The target is the AraC-like ligand binding domain protein from Burkholderia oklahomensis.

Target sequence: MRAEYPREHVRYWRTPLLPDADFVTATYRDHAFAPHWHDAYTIPVIEAGAERYTCRGGAYVADTGSIPVINPGEIHTGSRAAEDGWRYRVSYVPVDFIHALADEIAGTPQPAPWFRLDVIHDADLAARLVVAHRLMEASGTTALRAAADRADHARLGADLAPAGGGASASRVAGGPPWGAIPPHGWLSG

Starting nanobody, numbered sequentially rather than by an antibody scheme: QVQLVESGGGLVQTGGSLRLSCAASGRTSKIRSMGWFRQAPGKEREFVSSIKWSRDDTFYANSVKGRFTISRDNAKNTVYLQMNSLKAEDTAVYYCAASTSLSSFLEYEQIYDYWGQGTQVTVSS

This is the structural model for those sequences.
Amino acid sequence: MRAEYPREHVRYWRTPLLPDADFVTATYRDHAFAPHWHDAYTIPVIEAGAERYTCRGGAYVADTGSIPVINPGEIHTGSRAAEDGWRYRVSYVPVDFIHALADEIAGTPQPAPWFRLDVIHDADLAARLVVAHRLMEASGTTALRAAADRADHARLGADLAPAGGGASASRVAGGPPWGAIPPHGWLSG
Amino acid sequence: QVQLVESGGGLVQTGGSLRLSCAASGRTSKIRSMGWFRQAPGKEREFVSSIKWSRDDTFYANSVKGRFTISRDNAKNTVYLQMNSLKAEDTAVYYCAASTSLSSFLEYEQIYDYWGQGTQVTVSS
Repeated sequence: MRAEYPREHVRYWRTPLLPDADFVTATYRDHAFAPHWHDAYTIPVIEAGAERYTCRGGAYVADTGSIPVINPGEIHTGSRAAEDGWRYRVSYVPVDFIHALADEIAGTPQPAPWFRLDVIHDADLAARLVVAHRLMEASGTTALRAAADRADHARLGADLAPAGGGASASRVAGGPPWGAIPPHGWLSG
Repeated sequence: QVQLVESGGGLVQTGGSLRLSCAASGRTSKIRSMGWFRQAPGKEREFVSSIKWSRDDTFYANSVKGRFTISRDNAKNTVYLQMNSLKAEDTAVYYCAASTSLSSFLEYEQIYDYWGQGTQVTVSS
């Protein structure tokens, strides 16, 4: 019996449901990302394996079912942490979209959201994110499928916004990603 | 709704220089990067250089590092490619491209939404 490693591939895609966002579906093993950054909130979900990365002055491992959110402008890296690499899906979400969502959830204007959590471990959220990605990536544009995709993505956006979008995260297990931690806590992120 | 117009191509001797220009017009407010690709006869189009609008970060293919310089003029929505120490293998049609992508995978042709018609660069010995 032999194990074979998954082939590396990258698929870049977009959807009219979120016309200003970019999406990636990728499998990596030997590829390593040098330090880089994006003009967007970077929201990956790890589907298989594990990725090692640096960000915010620390080093982290994001394993299957985790969501290692990266804020706009944060310099980060990436390489495998599991022998067979990792597979993930990534959303690059416009700053304006996240800011508007945070304001809407709070009901008042909010400061720019900043995610303090290094890796979000929420299996239900991760599963919903993967389903939404797969539906958007695979779908043609039937009216029923398009409507369902928009509703699912809006719910995921709302879930992420309470966890780190500037609104209180008191309704989310694992503590708030913004503002509720003493000053020494937010200095690290 | 973005139009890209290249200029500055031509015939030049080995070791010479050329400067390409690419002017962007139309709905340019969402452009996040612009760059250059090239295609020699019988070959696939390849990345040459790109520049991000934020922070003016520049990127170069290994084959042109140290010889080519990309720059921009915000007032004119124009990107320039200064090509020095030209070699026969630099002979190609040079295409300007513009991207609205947030992903910053600037070497990947797929992220570029708008393309010029190309300008010929011929380097003779």

Every structure and binding outcome here is a computed prediction, and nothing has been measured.

## Variant 1: S54→N, T100→S

Binder S54 in CDR2 grazes target W37 and D39, while T100 in CDR3 hydrogen-bonds to target R14. In this variant, predicted recognition is poorer than in the starting design, which remains the current lead. The model cannot place the binder reliably, so the contacts offer no explanation.

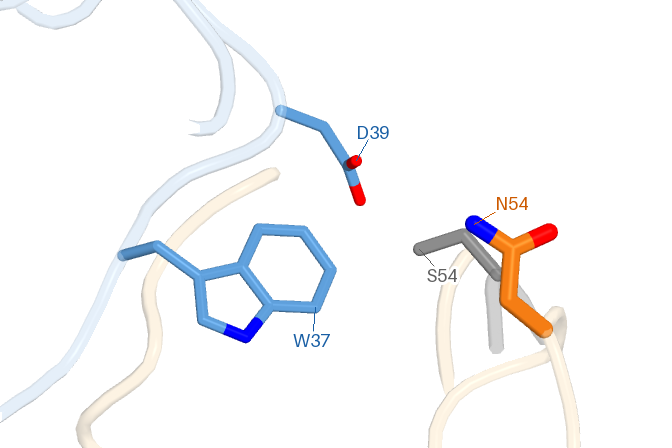
S54→N near target W37 and D39, overlaid on the earlier pose, with the old side chain gray, the new one orange and target residues blue. Here and below, any dashes link polar atoms that lie close in one sampled model; the discussion ignores those that don't recur across predictions.

## Variant 2: D57→S, S101→A

D57 in CDR2 hydrogen-bonds to target W37, and S101 in CDR3 brushes target Y12, R14 and D22. The pair improves predicted affinity and is carried forward. S57 only skims W37, but A101 rests against Y12. The S104 backbone gains a hydrogen bond to target H38, and Y108 meets target V10. A methyl group may suit the Y12 ring, though either substitution could be responsible.

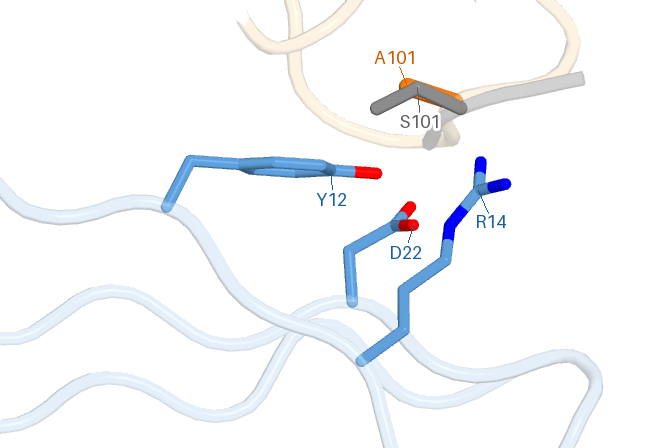
S101→A with target Y12, R14 and D22.

## Variant 3: S103→I

S103 in CDR3 lies against target Y92. Versus the current lead, this variant is predicted to be the stronger binder and replaces it. I103 spans target Y12 and Y92, although A101 loses Y12 and F105 loses Y92. A branched hydrocarbon probably fills the space between these rings better than a small hydroxyl.

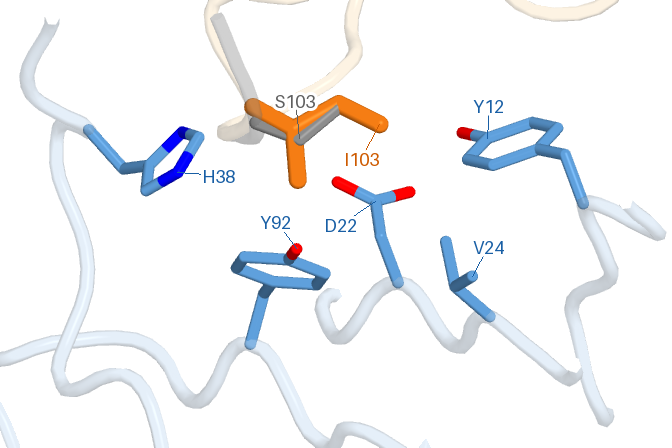
S103→I among target Y12, D22, V24, H38 and Y92.

## Variant 4: L102→F, F105→S

In CDR3, L102 nestles against target D39, A40 and P94, with backbone hydrogen bonds to D22 and D39. F105 covers target F33, H36 and H38. The variant is expected to lose affinity and is dropped. F102 reaches Y92 and bonds to H38, but the D39 backbone bond and the S104 bond to H38 disappear. S105 only grazes F33. Lost backbone pairing and an uncovered aromatic patch are both plausible costs.

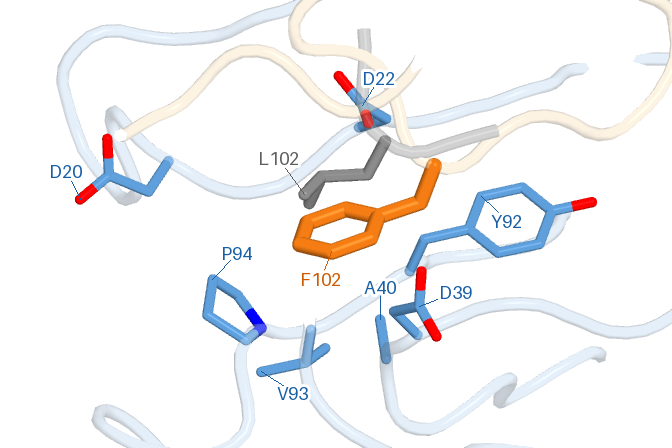
L102→F with target D22, D39, A40, Y92 and P94.

## Variant 5: K52→I

K52 in CDR2 lies along target W37 and forms a salt bridge with target D39. With isoleucine here, modelled recognition is poorer than in the current lead, so lysine stays. I52 keeps W37 but cannot pair with D39, while L102 loses its packing against D39 and Q110 against Y12. The positive charge likely matters.

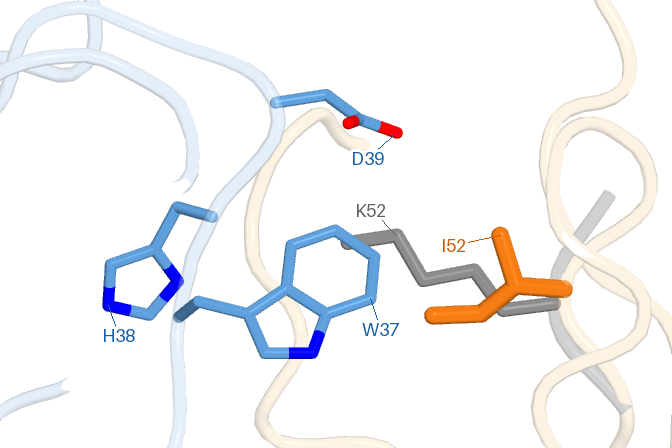
K52→I beside target W37, H38 and D39.

## Variant 6: S57→D, L102→P, S104→G

S57 skims target W37, and L102 makes its backbone bonds to target D22 and D39. S104 in CDR3 hydrogen-bonds to the target W37 backbone and, through its own backbone, to H38. The combination greatly weakens predicted affinity and is discarded. No reliable binding mode emerges. Proline lacks a backbone NH and restricts loop shape, making it a suspect, but its effect is not isolated.

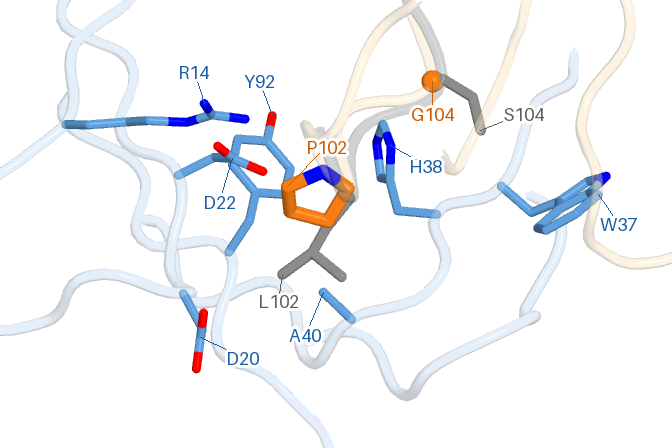
L102→P and S104→G overlaid on the earlier pose, near target D22, W37, H38 and A40.

## Variant 7: T100→E, I111→L

T100 hydrogen-bonds to target R14, and I111 in CDR3 leans on target Y12. This variant is computed to be a weaker binder than the current lead, which stands. L111 retains Y12, but E100 hardly reaches R14 despite its opposite charge. Losing that hydrogen bond may outweigh the new contacts made by residues 102 to 104.

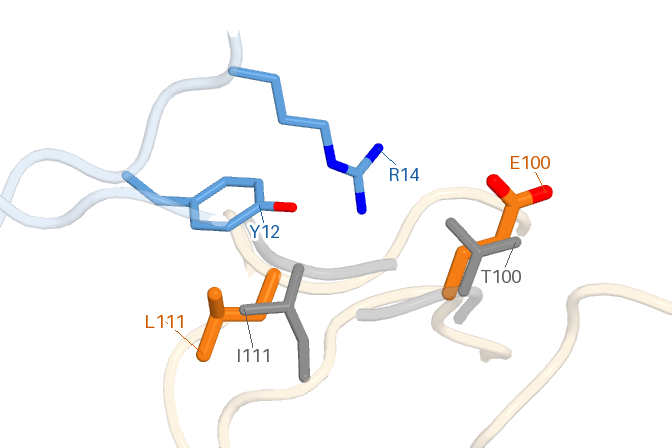
I111→L and T100→E with target Y12 and R14.

## Variant 8: F105→L, Y108→L

F105 covers target F33, H36 and H38, while Y108 in CDR3 now only brushes target V10. The variant is expected to gain affinity and becomes the current lead. L105 keeps F33 alone, and L108 settles against V10. A101 regains Y12, and Q110 hydrogen-bonds to the V10 backbone. Smaller hydrophobic side chains may let the loop seat more closely.

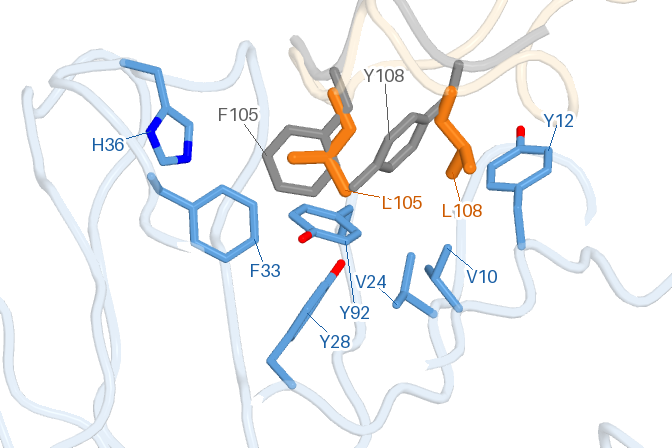
F105→L and Y108→L with target V10, Y12, F33 and H36.

## Variant 9: I103→D

I103 bridges target Y12 and Y92. In the aspartate variant, predicted recognition is poorer than in the current lead, and isoleucine stays. D103 keeps Y92 but loses Y12. A short carboxylate probably suits this aromatic site poorly, especially with acidic target D22 nearby.

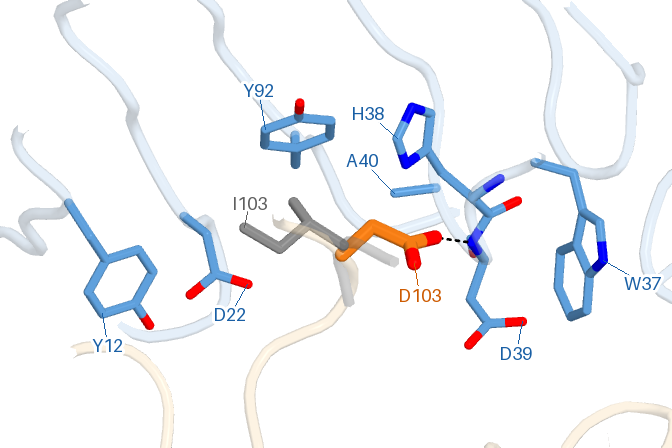
I103→D among target Y12, D22, H38 and Y92.

## Variant 10: S57→K, L102→V

S57 now rests against target W37, and L102 against target D39, A40 and P94. The pair leaves predicted affinity about as it is, so the current lead stands. K57 keeps W37. V102 trades P94 for packing against D22 and Y92, while preserving the backbone bonds to D22 and D39. That preservation may explain the tolerance.

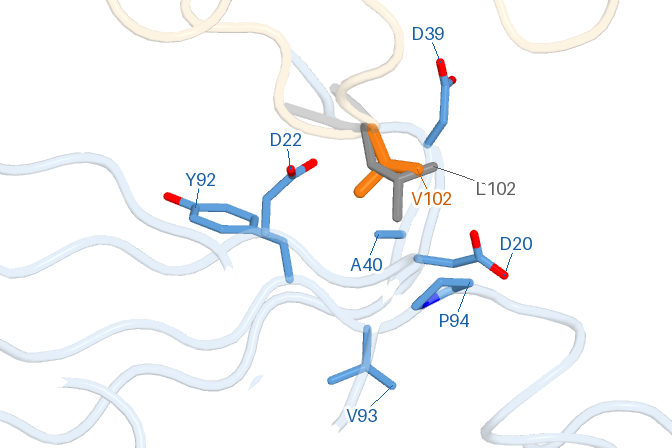
L102→V with target D22, D39, A40, Y92 and P94.

## Variant 11: S57→M, S104→G, E107→D

S57 touches target W37, S104 bonds to target H38 and the W37 backbone, and E107 in CDR3 has no lasting contact. Versus the current lead, this variant is predicted to bind more strongly, and all three substitutions are kept. M57 spans H36 and W37, G104 retains the H38 bond, and D107 stays unengaged.

Binder R32 gains a salt bridge to target D39, and L105 recovers H36 and H38, although the K30–D20 and S54–D39 binder–target links go. Methionine's flexible, nonpolar chain plausibly suits the rings, but credit cannot be divided.

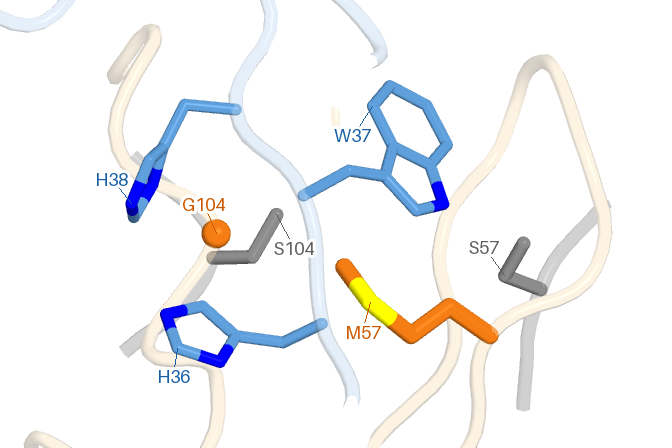
S104→G and S57→M with target H36, W37 and H38.

## Variant 12: R32→H, I103→H

R32 in CDR1 forms a salt bridge with target D39, and I103 sits between target Y12 and Y92. The variant is expected to lose much affinity and is dropped. H32 offers D39 only a hydrogen bond, and the K52 salt bridge also goes. H103 adds D22 and H38 contacts, but L102 loses packing against D39, and L105 against H36. Weaker charge pairing and crowding may both contribute.

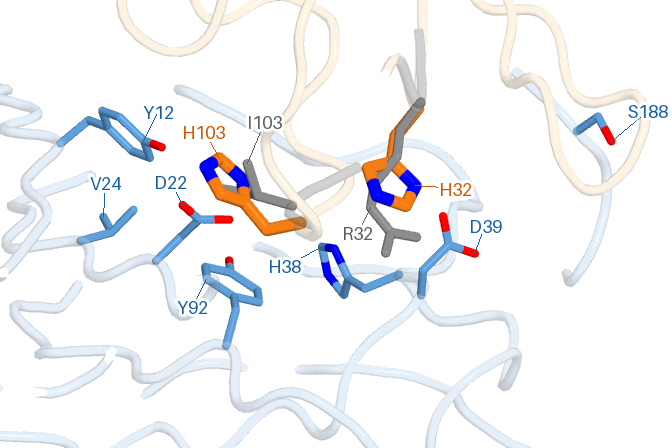
I103→H and R32→H with target Y12, D22, H38, D39 and Y92.

## Variant 13: L102→D, I111→A

L102 lies against target D39, A40 and P94, and I111 against target Y12. Here, modelled recognition is far poorer than in the current lead, which is retained. A111 still touches Y12. D102 hydrogen-bonds to the D39 and A40 backbones but brings negative charge close to D39, and both the R32 and K52 salt bridges vanish. Repulsion is a likely contributor.

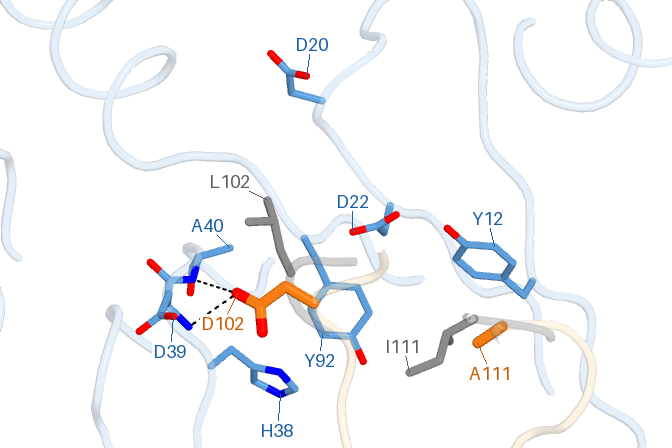
L102→D and I111→A with target Y12, D22, H38, D39 and A40.

## Variant 14: A101→S, I103→L

A101 and I103 both contact target Y12, and I103 also meets Y92. The pair sharply weakens predicted affinity and is not kept. S101 hydrogen-bonds to Y12, and L103 additionally reaches target D22 and V24, but L102 loses its backbone bond to D39. Despite the added contacts, the loop may be nudged out of its preferred position.

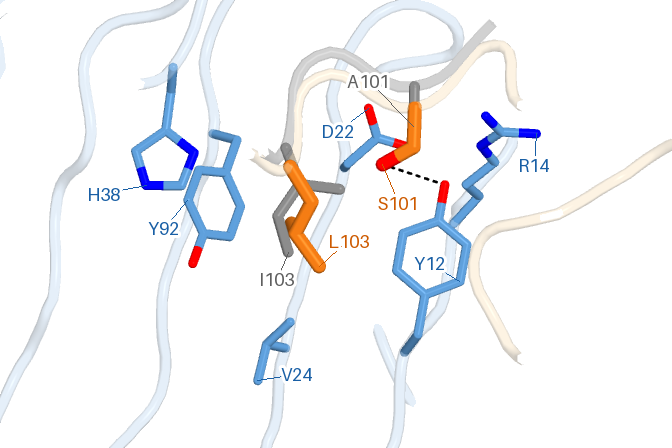
I103→L and A101→S with target Y12, D22, V24 and Y92.

## Variant 15: L102→M, L108→F

L102 occupies the target site formed by D39, A40 and P94, and L108 touches target V10. This variant is predicted to be the weaker binder, so the current lead stands. M102 reproduces the leucine's contacts, and F108 adds Y12 to V10. The contacts do not explain the decline.

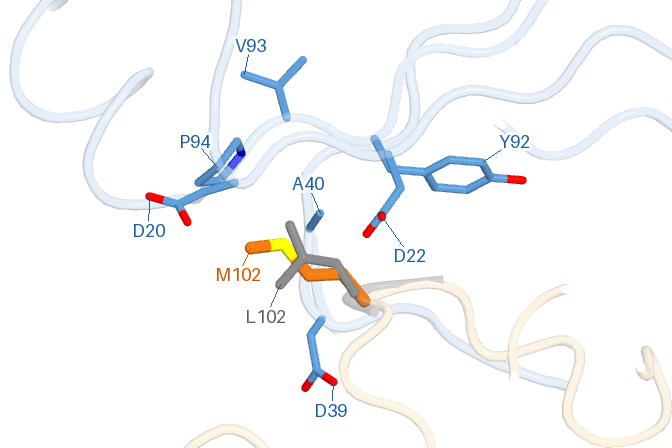
L102→M with target D22, D39, A40 and P94.

## Variant 16: S54→F, I111→Y

S54 grazes target W37, and I111 leans on target Y12. The variant is expected to lose a great deal of affinity and is discarded. F54 finds no lasting partner. Y111 keeps Y12, but the binder shifts and L105 loses target H38. Added bulk at either position may force the movement.

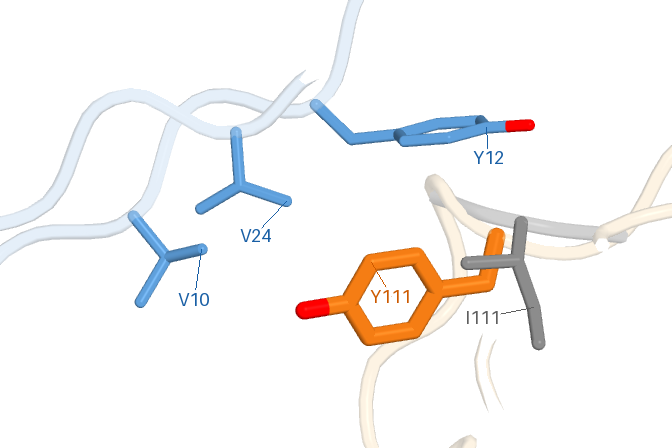
I111→Y with target V10, Y12 and V24.

## What the predictions favor

Variant 11 is the best design, with a confidently modelled interface and far better predicted binding than the start. It carries D57→M, S101→A, S103→I, S104→G, F105→L, E107→D and Y108→L.

Final sequence: QVQLVESGGGLVQTGGSLRLSCAASGRTSKIRSMGWFRQAPGKEREFVSSIKWSRDMTFYANSVKGRFTISRDNAKNTVYLQMNSLKAEDTAVYYCAASTALIGLLDLEQIYDYWGQGTQVTVSS

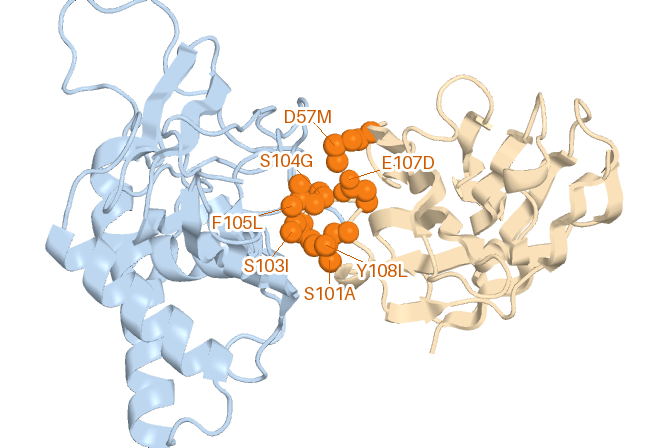
The final complex, with the target pale blue, the binder pale orange and side chains that differ from the start as orange spheres.

The predictions favor a CDR3 that presents modest nonpolar side chains to the target: A101 and I111 against Y12, I103 between Y12 and Y92, L105 over F33, H36 and H38, and L108 against V10. Binder position 102 suits leucine, or perhaps valine, with its backbone bonded to target D22 and D39. Glycine at 104 preserves the bond to H38, and M57 covers H36 and W37 from CDR2.

Around this core, the models favor positive R32 and K52 facing target D39, T100 and D113 engaging target R14, and Q110 bonding to the target backbone at V10 and Y12. R55 adds contact with target W37 and the G73 backbone.

The clearest things to avoid are removing the charge at 52 and placing an acid at 103. Evidence from combined substitutions also argues against aspartate or proline at 102, serine at 105, and large rings at 54 or 111. Extra contacts do not reliably improve predicted binding, particularly when the backbone bond or salt bridges to target D39 are lost.